Nanobody designs against a putative Se/S carrier protein-like domain-containing protein from Eubacteriales

Target sequence: MKEYIATFHTHFSAMMSGKKMEAAGISYSLEPVPRSLSSSCGTCIRFQAEDWKEEWMDKDCDSIYEVLGEKDKNPEYQKIISLS

Starting nanobody, numbered sequentially along the chain: EVQLVESGGGLVQPGGSLRLSCTTSTSVFRLFFMGWYRQAPGKQRELVASIFADGEIHYADSMKGRFTISRDNARNTVFLEMNNLTTEDTAVYYCNAFYLDRSGRAQDYWGQGTQVTVSS

Modelled complex:
């Protein structure tokens, strides 16, 4: 199991992606983008899966990040891909 | 248990209009993100329009200008006005109600659907 953050350009896109993840049985939550993540987006979905799938994302999803854990008590993220 | 009841479907000629309604059994309707979806035979279900609890509206790109979504919170009802219908609009139309609370619990309800057939 890995932890991911998907960032979204709009609240609508986040909501639609949440609906897709709900239907797929994915553990997720809609959240404000963490302050420690350098993103211009305001809303994200944090989710857990073995691998992320593009089919879970609205077409206006911004980016996917993997949460790598903490280094010196600071969250570490790796951007996997920019989608739009 | 929330139940969604669609109505207003039927047979219509090309260029015609229909108004779909979806009435819910819940007093908390005003909290839900409501949507209309459709599924033509052999195709995947696709979004037509959605409306947030606060009235913010979103239309699928292919439906712009012909379809109008609205909600009446006093009557627990969401509507879809469909104009200038073509045979490509033939599908089963479904009402959806979605609510995600602050604890991350989701409620996702679907109606049984109403058939819209556009044929000369």
């Amino acid at each position: 199991m890995k932890e991911y953050i998907a960032t979204f350009h709009t609240h609508f896109s986040a909501m639609m992606s949440g609906k897709k993840m709900e239907a797929a049985g994915i553990s997720y939550s809609l959240e404000p983008v963490p302050r420690s993540l350098s993103s211009s987006c305001g809303t994200c979905i944090r989710f857990q899966a073995e691998d992320w799938k593009e089919e879970w994302m609205d077409k206006d999803c911004d980016s996917i990040y993997e949460v790598l854990g903490e280094k010196d008590k600071n969250p570490e993220y790796q951007k996997i891909i920019s989608l739009s | 248990e929330v139940q969604l009841v669609e109505s207003g479907g039927g047979l219509v000629q090309p260029g015609g209009s229909l108004r779909l309604s979806c009435t819910t059994s819940t007093s908390v309707f005003r909290l839900f993100f409501m949507g209309w979806y459709r599924q033509a035979p052999g195709k995947q279900r696709e979004l037509v329009a959605s409306i947030f609890a606060d009235g913010e509206i979103h239309y699928a790109d292919s439906m712009k200008g012909r379809f109008t979504i609205s909600r009446d919170n006093a009557r627990n009802t969401v509507f879809l006005e469909m104009n200038n219908l073509t045979t490509e609009d033939t599908a089963v139309y479904y009402c959806n109600a979605f609510y995600l609370d602050r604890s991350g619990r989701a409620q996702d309800y679907w109606g049984q659907g109403t058939q819209v057939t556009v044929s000369s």

All structures were computer-generated, and the effects on binding were predicted from those models rather than measured.

Design 1 made the changes A53G, Y99R and A106P in the starting nanobody, the first baseline. Binder Ala53 in CDR2 and Tyr99 in CDR3 had no consistent target contact, while Ala106 in CDR3 rested against target Glu22. The result was a predicted loss. No reliable binding arrangement emerged to explain it, and the baseline stayed.

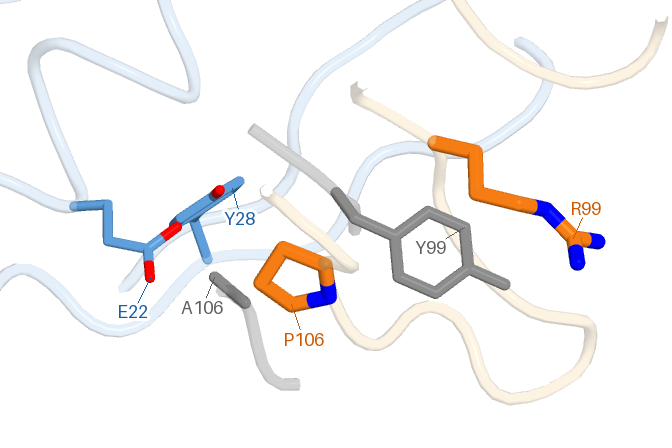
A106P and Y99R with target Glu22 and Tyr28, showing old side chains in gray, new ones in orange and target residues in blue. Here and below, any dashes link polar atoms that lie close in one sampled model; the discussion ignores those that don't recur across predictions.

Design 2 combined F33M and D108M. In CDR1, Phe33 lay against target Phe12, Met15, Met16 and Lys19, and in CDR3, Asp108 formed a salt bridge with that lysine. The calculation strongly disfavored the pair and left the binder's placement uncertain. Trading a rigid ring for a flexible chain, removing the negative charge, or both may have been responsible.

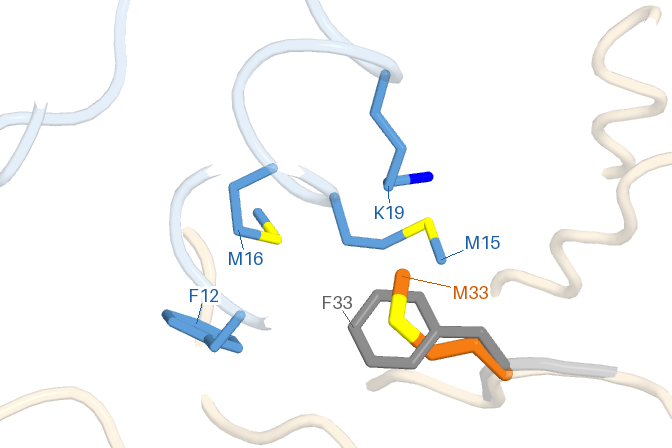
F33M overlaid on the baseline pose, with target Phe12, Met15, Met16 and Lys19.

Design 3 carried F29S, A53G and F98L. Neither Phe29 in CDR1 nor Ala53 touched the target consistently, whereas Phe98 in CDR3 spanned target Met15, Lys19 and Glu22. This gave a large predicted gain and became the baseline.

Ser29 and Gly53 also made no lasting contact, and Leu98 touched only target Met15, but the binder had shifted. Its Phe32 now met target His11 and Met15, and its Asp54 hydrogen-bonded to His11. Binder Phe33 let go of target Phe12, Met16 and Lys19. A smaller side chain at 98 may have let the loops settle differently on the target helix, although no change was tested alone.

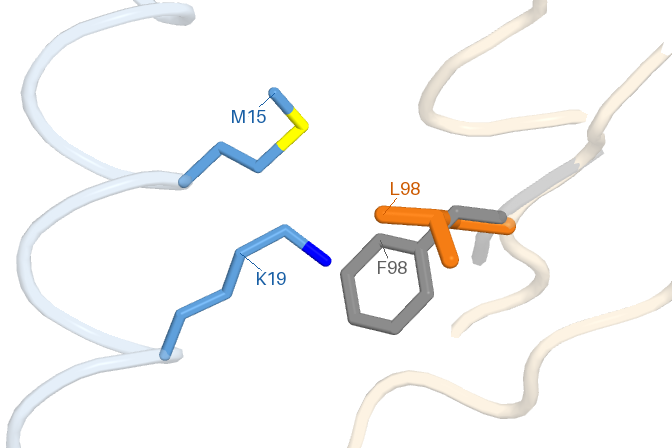
F98L with target Met15 and Lys19, the old binder overlaid on the new pose.

Design 4 introduced F32Y, F52A and L100D. Phe32 in CDR1 contacted target His11, Met15 and Thr43, Phe52 in CDR2 covered target His11, Phe12 and Met15, and Leu100 in CDR3 leaned on target Leu30. A large predicted loss followed, with no dependable pose. Each change removed nonpolar surface or added polarity, which probably suited this largely hydrophobic patch poorly.

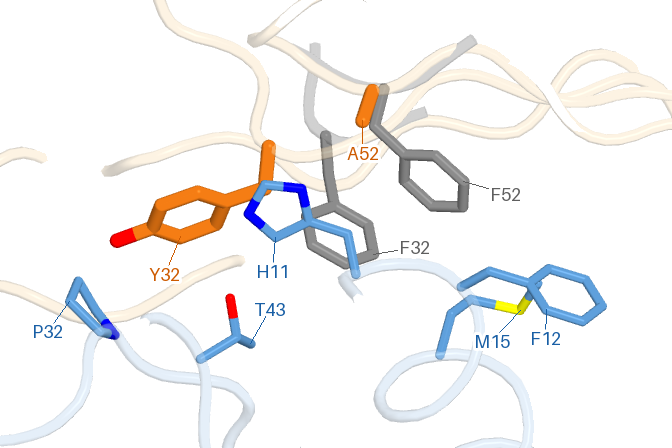
F32Y and F52A with target His11, Phe12, Met15, Pro32 and Thr43.

Design 5 paired V28I in CDR1 with Y99R in CDR3. Neither original residue was in regular contact with the target. The calculation favored this design, and it replaced the baseline. Ile28 and Arg99 made no lasting target contacts either, so the interface did not explain the gain. An indirect effect on loop shape was possible.

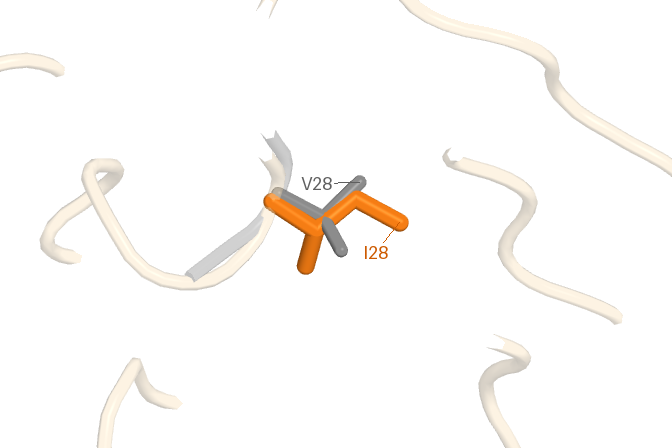
V28I, with no target residue near enough to be drawn.

Design 6 altered CDR2 with F52Y and D54G. Phe52 sat against target His11, Phe12 and Met15, and Asp54 supplied a hydrogen bond to His11. The predicted loss was large, and the model could not place the binder reliably. Tyrosine may have pushed a hydroxyl into a snug nonpolar site, while glycine removed the hydrogen-bonding side chain and could have loosened the loop.

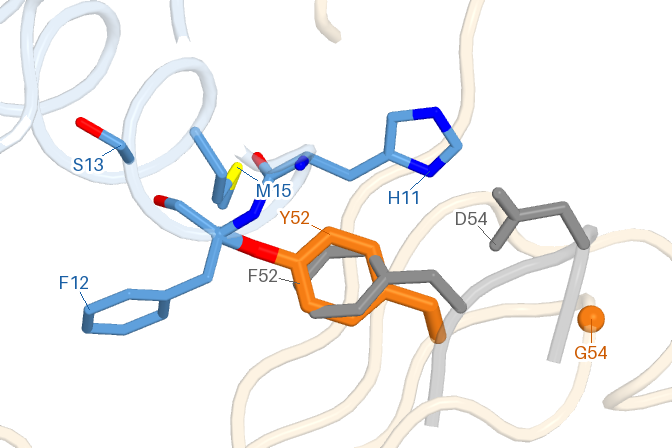
F52Y and D54G with target His11, Phe12, Ser13 and Met15.

Design 7 brought together E56L and G104K. Glu56 in CDR2 lay along target Thr10 and His11 and hydrogen-bonded to the backbone of His11 and Phe12. Gly104 in CDR3 made a backbone-to-backbone hydrogen bond with target Leu30. The combination was strongly disfavored by the calculation and yielded no trustworthy pose. Leucine cannot accept backbone hydrogen bonds as a carboxylate does, and lysine may have crowded the close approach to the target strand.

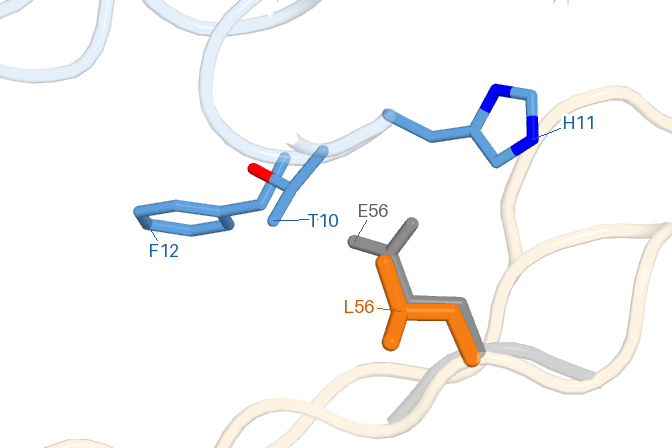
E56L overlaid on the baseline pose, with target Thr10, His11 and Phe12.

Design 8 changed CDR3 with R105E and D108F. Arg105 formed a salt bridge with target Glu22 and rested on target Tyr28, while Asp108 by now only grazed target Lys19. The outcome was a large predicted loss, with the arrangement unresolved. Placing a negative charge beside target Glu22 was a plausible cause, though the new phenylalanine could also have contributed.

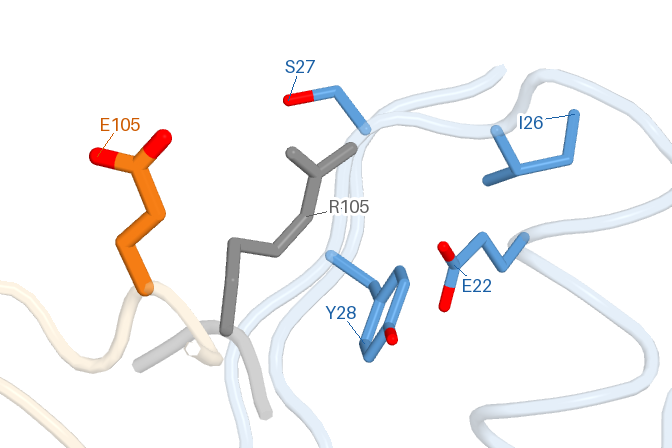
R105E with target Glu22, Ile26, Ser27 and Tyr28.

Design 9 applied L98I and A106P, both in CDR3. Leu98 contacted target Met15, and Ala106 just brushed target Tyr28. A predicted gain made this the new baseline.

Ile98 kept the contact with target Met15, and Pro106 settled against target Tyr28 and Leu30, although a backbone hydrogen bond between binder Ser103 and target Ser29 disappeared. Proline offers a nonpolar ring and restricts the backbone, which may have suited this strand surface. Its share could not be separated from that of isoleucine. All the changes from the disfavored design 1 had now appeared in favored designs, suggesting that their effects depended on the surrounding sequence and pose.

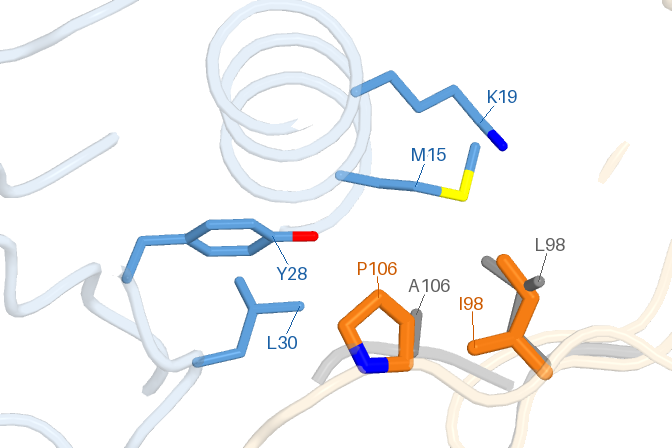
L98I and A106P with target Met15, Lys19, Tyr28 and Leu30.

Design 10 tested D54E and I98R. Asp54 hydrogen-bonded to target His11, and Ile98 lay against target Met15. The calculation went strongly against this design and gave no clear pose. Arginine would bring a positive charge to a nonpolar contact near target Lys19, and the longer glutamate may have overshot the histidine.

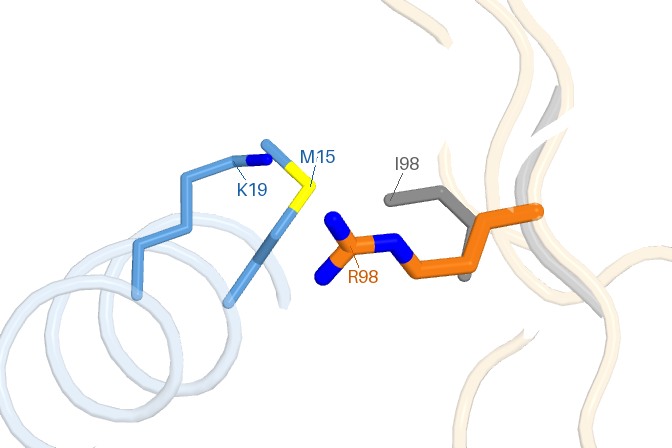
I98R overlaid on the baseline pose, with target Met15 and Lys19.

Design 11 contained S50H and R105K. Ser50 in CDR2 made only marginal contact with target Phe12, and Arg105 engaged target Glu22 and Tyr28. Together the changes produced a large predicted loss.

Lys105 nevertheless kept both the salt bridge and the tyrosine contact, and His50 reached target Phe12 and Met15. Binder Asp54 moved against target His11 and Ser103 regained its backbone bond to target Ser29, while Ile98 lost target Met15. These contacts did not readily explain so large a loss. Lysine may have been a poor substitute for arginine's flat, charged end, or histidine may have been too polar for its site.

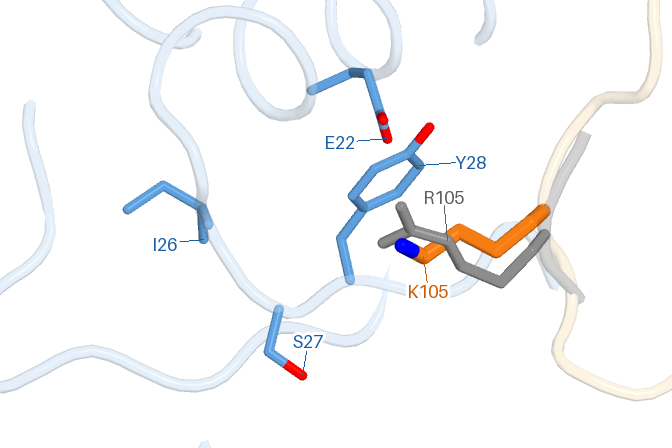
R105K with target Glu22, Ile26, Ser27 and Tyr28.

Design 12 used D54L and G104A. The side chain of Asp54 bonded to target His11, and the backbone of Gly104 to target Leu30. This design was disfavored by the calculation.

Leu54 made no lasting contact, while Ala104 preserved the backbone bond. Binder Phe32 gained contacts with target His11 and Leu30, and Glu56 gained a hydrogen bond to His11, but Arg105 lost both target Glu22 and Tyr28. The added methyl group may have displaced the neighboring arginine, though the missing aspartate could also account for the loss.

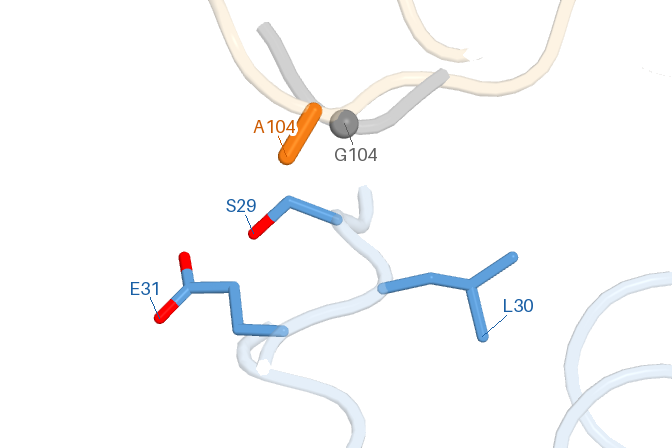
G104A with target Ser29, Leu30 and Glu31.

Design 13 combined F52L, L100E and P106T. Phe52 covered target His11, Phe12 and Met15, Leu100 touched target Leu30, and Pro106 lay on target Tyr28 and Leu30. A large loss was predicted, and no reliable complex was obtained. As in design 4, losing the ring at 52 coincided with placing an acid at 100, so their effects remained entangled. Threonine also gave up the backbone restraint of proline.

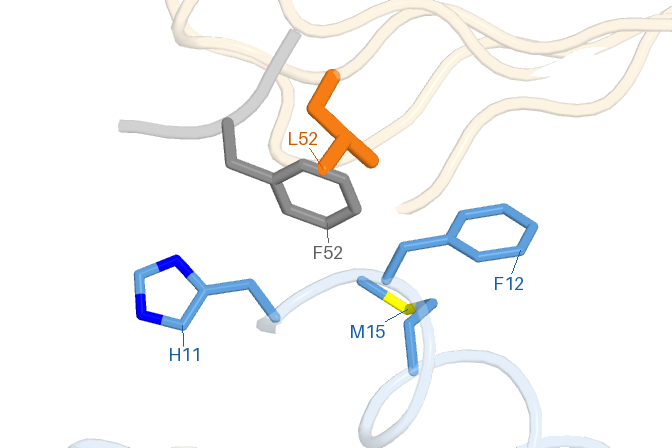
F52L with target His11, Phe12 and Met15.

Design 14 made the CDR3 changes S103T and R105W. Ser103 lightly touched target Ser29, while Arg105 paired with target Glu22 and lay on Tyr28. The calculation disfavored the design by a wide margin. Thr103 had no consistent contact, and Trp105 retained target Tyr28 without the salt bridge. Aromatic packing apparently did not make up for the charge pair, although threonine may have shared in the loss.

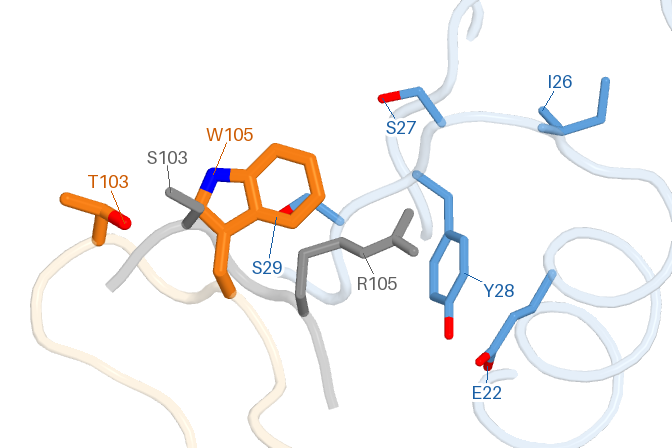
R105W and S103T with target Glu22, Ile26, Ser27, Tyr28 and Ser29.

Design 15 introduced F33L and S50W. Phe33 contacted target Met15, and Ser50 sat at the edge of target Phe12. Predicted binding was essentially unchanged, and the baseline was kept.

Trp50 spread across target Phe12, Met15 and Met16, whereas Leu33 made no lasting contact. Binder Leu47 lost target Phe12, and Phe52 lost target Met15. New contacts joined binder Asp54 to target His11, Pro106 to target Met15, and the Ser103 backbone to target Ser29. The large ring seemed to redistribute the packing without improving it.

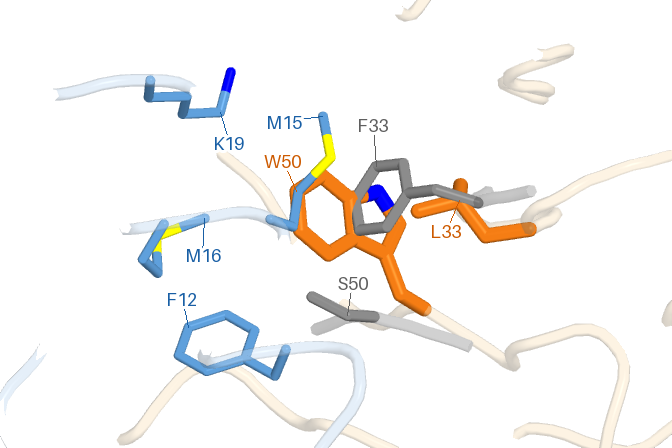
S50W and F33L with target Phe12, Met15, Met16 and Lys19.

Design 16 carried F33M, H58I and P106I. Phe33 touched target Met15, His58 in CDR2 rested on target Phe12, and Pro106 contacted target Tyr28 and Leu30. It showed a large predicted loss and no well-defined pose. Every replacement was hydrophobic but lacked a ring, suggesting that shape or rigidity mattered at one or more of these sites.

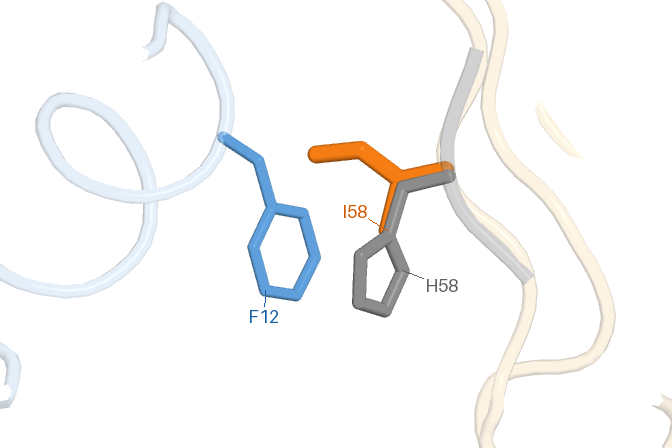
H58I overlaid on the baseline pose, with target Phe12.

Design 17 paired H58T with G104L. His58 lay against target Phe12, and Gly104 was hydrogen-bonded to target Leu30, backbone to backbone. The pair was heavily disfavored by the calculation. The binder adopted a different pose, with Thr58 on target Ala23 and Leu104 only skimming target His11 and Met15. Bulk at 104, the missing ring at 58, or both may have undone the earlier arrangement.

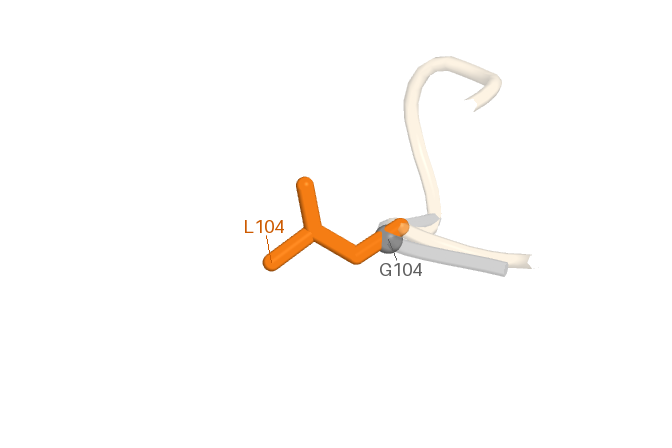
G104L with the old binder overlaid on the new pose and no target residue near enough to be drawn.

Design 9 was the best overall, with a confidently modelled interface and a large predicted gain over the start. It carried V28I, F29S, A53G, F98I (by way of leucine), Y99R and A106P.

Final sequence: EVQLVESGGGLVQPGGSLRLSCTTSTSISRLFFMGWYRQAPGKQRELVASIFGDGEIHYADSMKGRFTISRDNARNTVFLEMNNLTTEDTAVYYCNAIRLDRSGRPQDYWGQGTQVTVSS

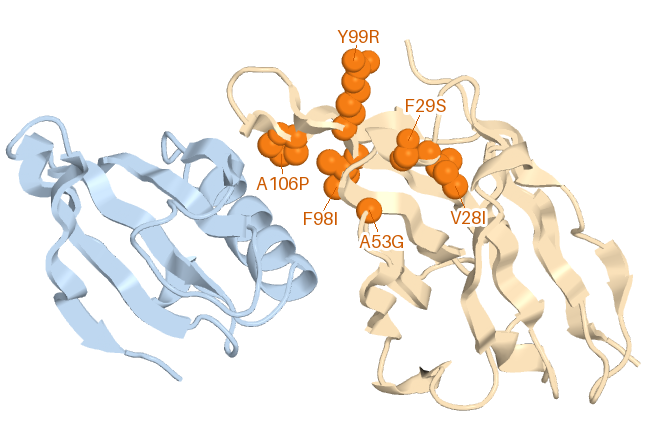
The whole final complex, with the target in pale blue, the binder in pale orange and side chains that differ from the start as orange spheres.

The predictions favored a binder that covered both the target's helical patch and its nearby strand, though every design held several changes and individual preferences remain inferences. Around target His11, Phe12 and Met15, they favored rings at binder Phe32, Phe33, Phe52 and His58, supported by framework Leu47 and a medium-sized aliphatic residue at 98. Binder Asp54 and Glu56 supplied hydrogen bonds to target His11 and the adjacent backbone. Along the strand, the favored design placed Leu100 and Pro106 on target Leu30, used Gly104 for a backbone hydrogen bond, and set Arg105 against target Tyr28 with a salt bridge to Glu22.

The calculation disfavored designs that put charge at binder positions 98 or 100, replaced Phe52 or His58, altered Asp54 or Glu56, added a side chain at 104, or replaced Pro106 or Arg105, the latter even with lysine. Extra bulk at 50 brought more local contact but no predicted gain.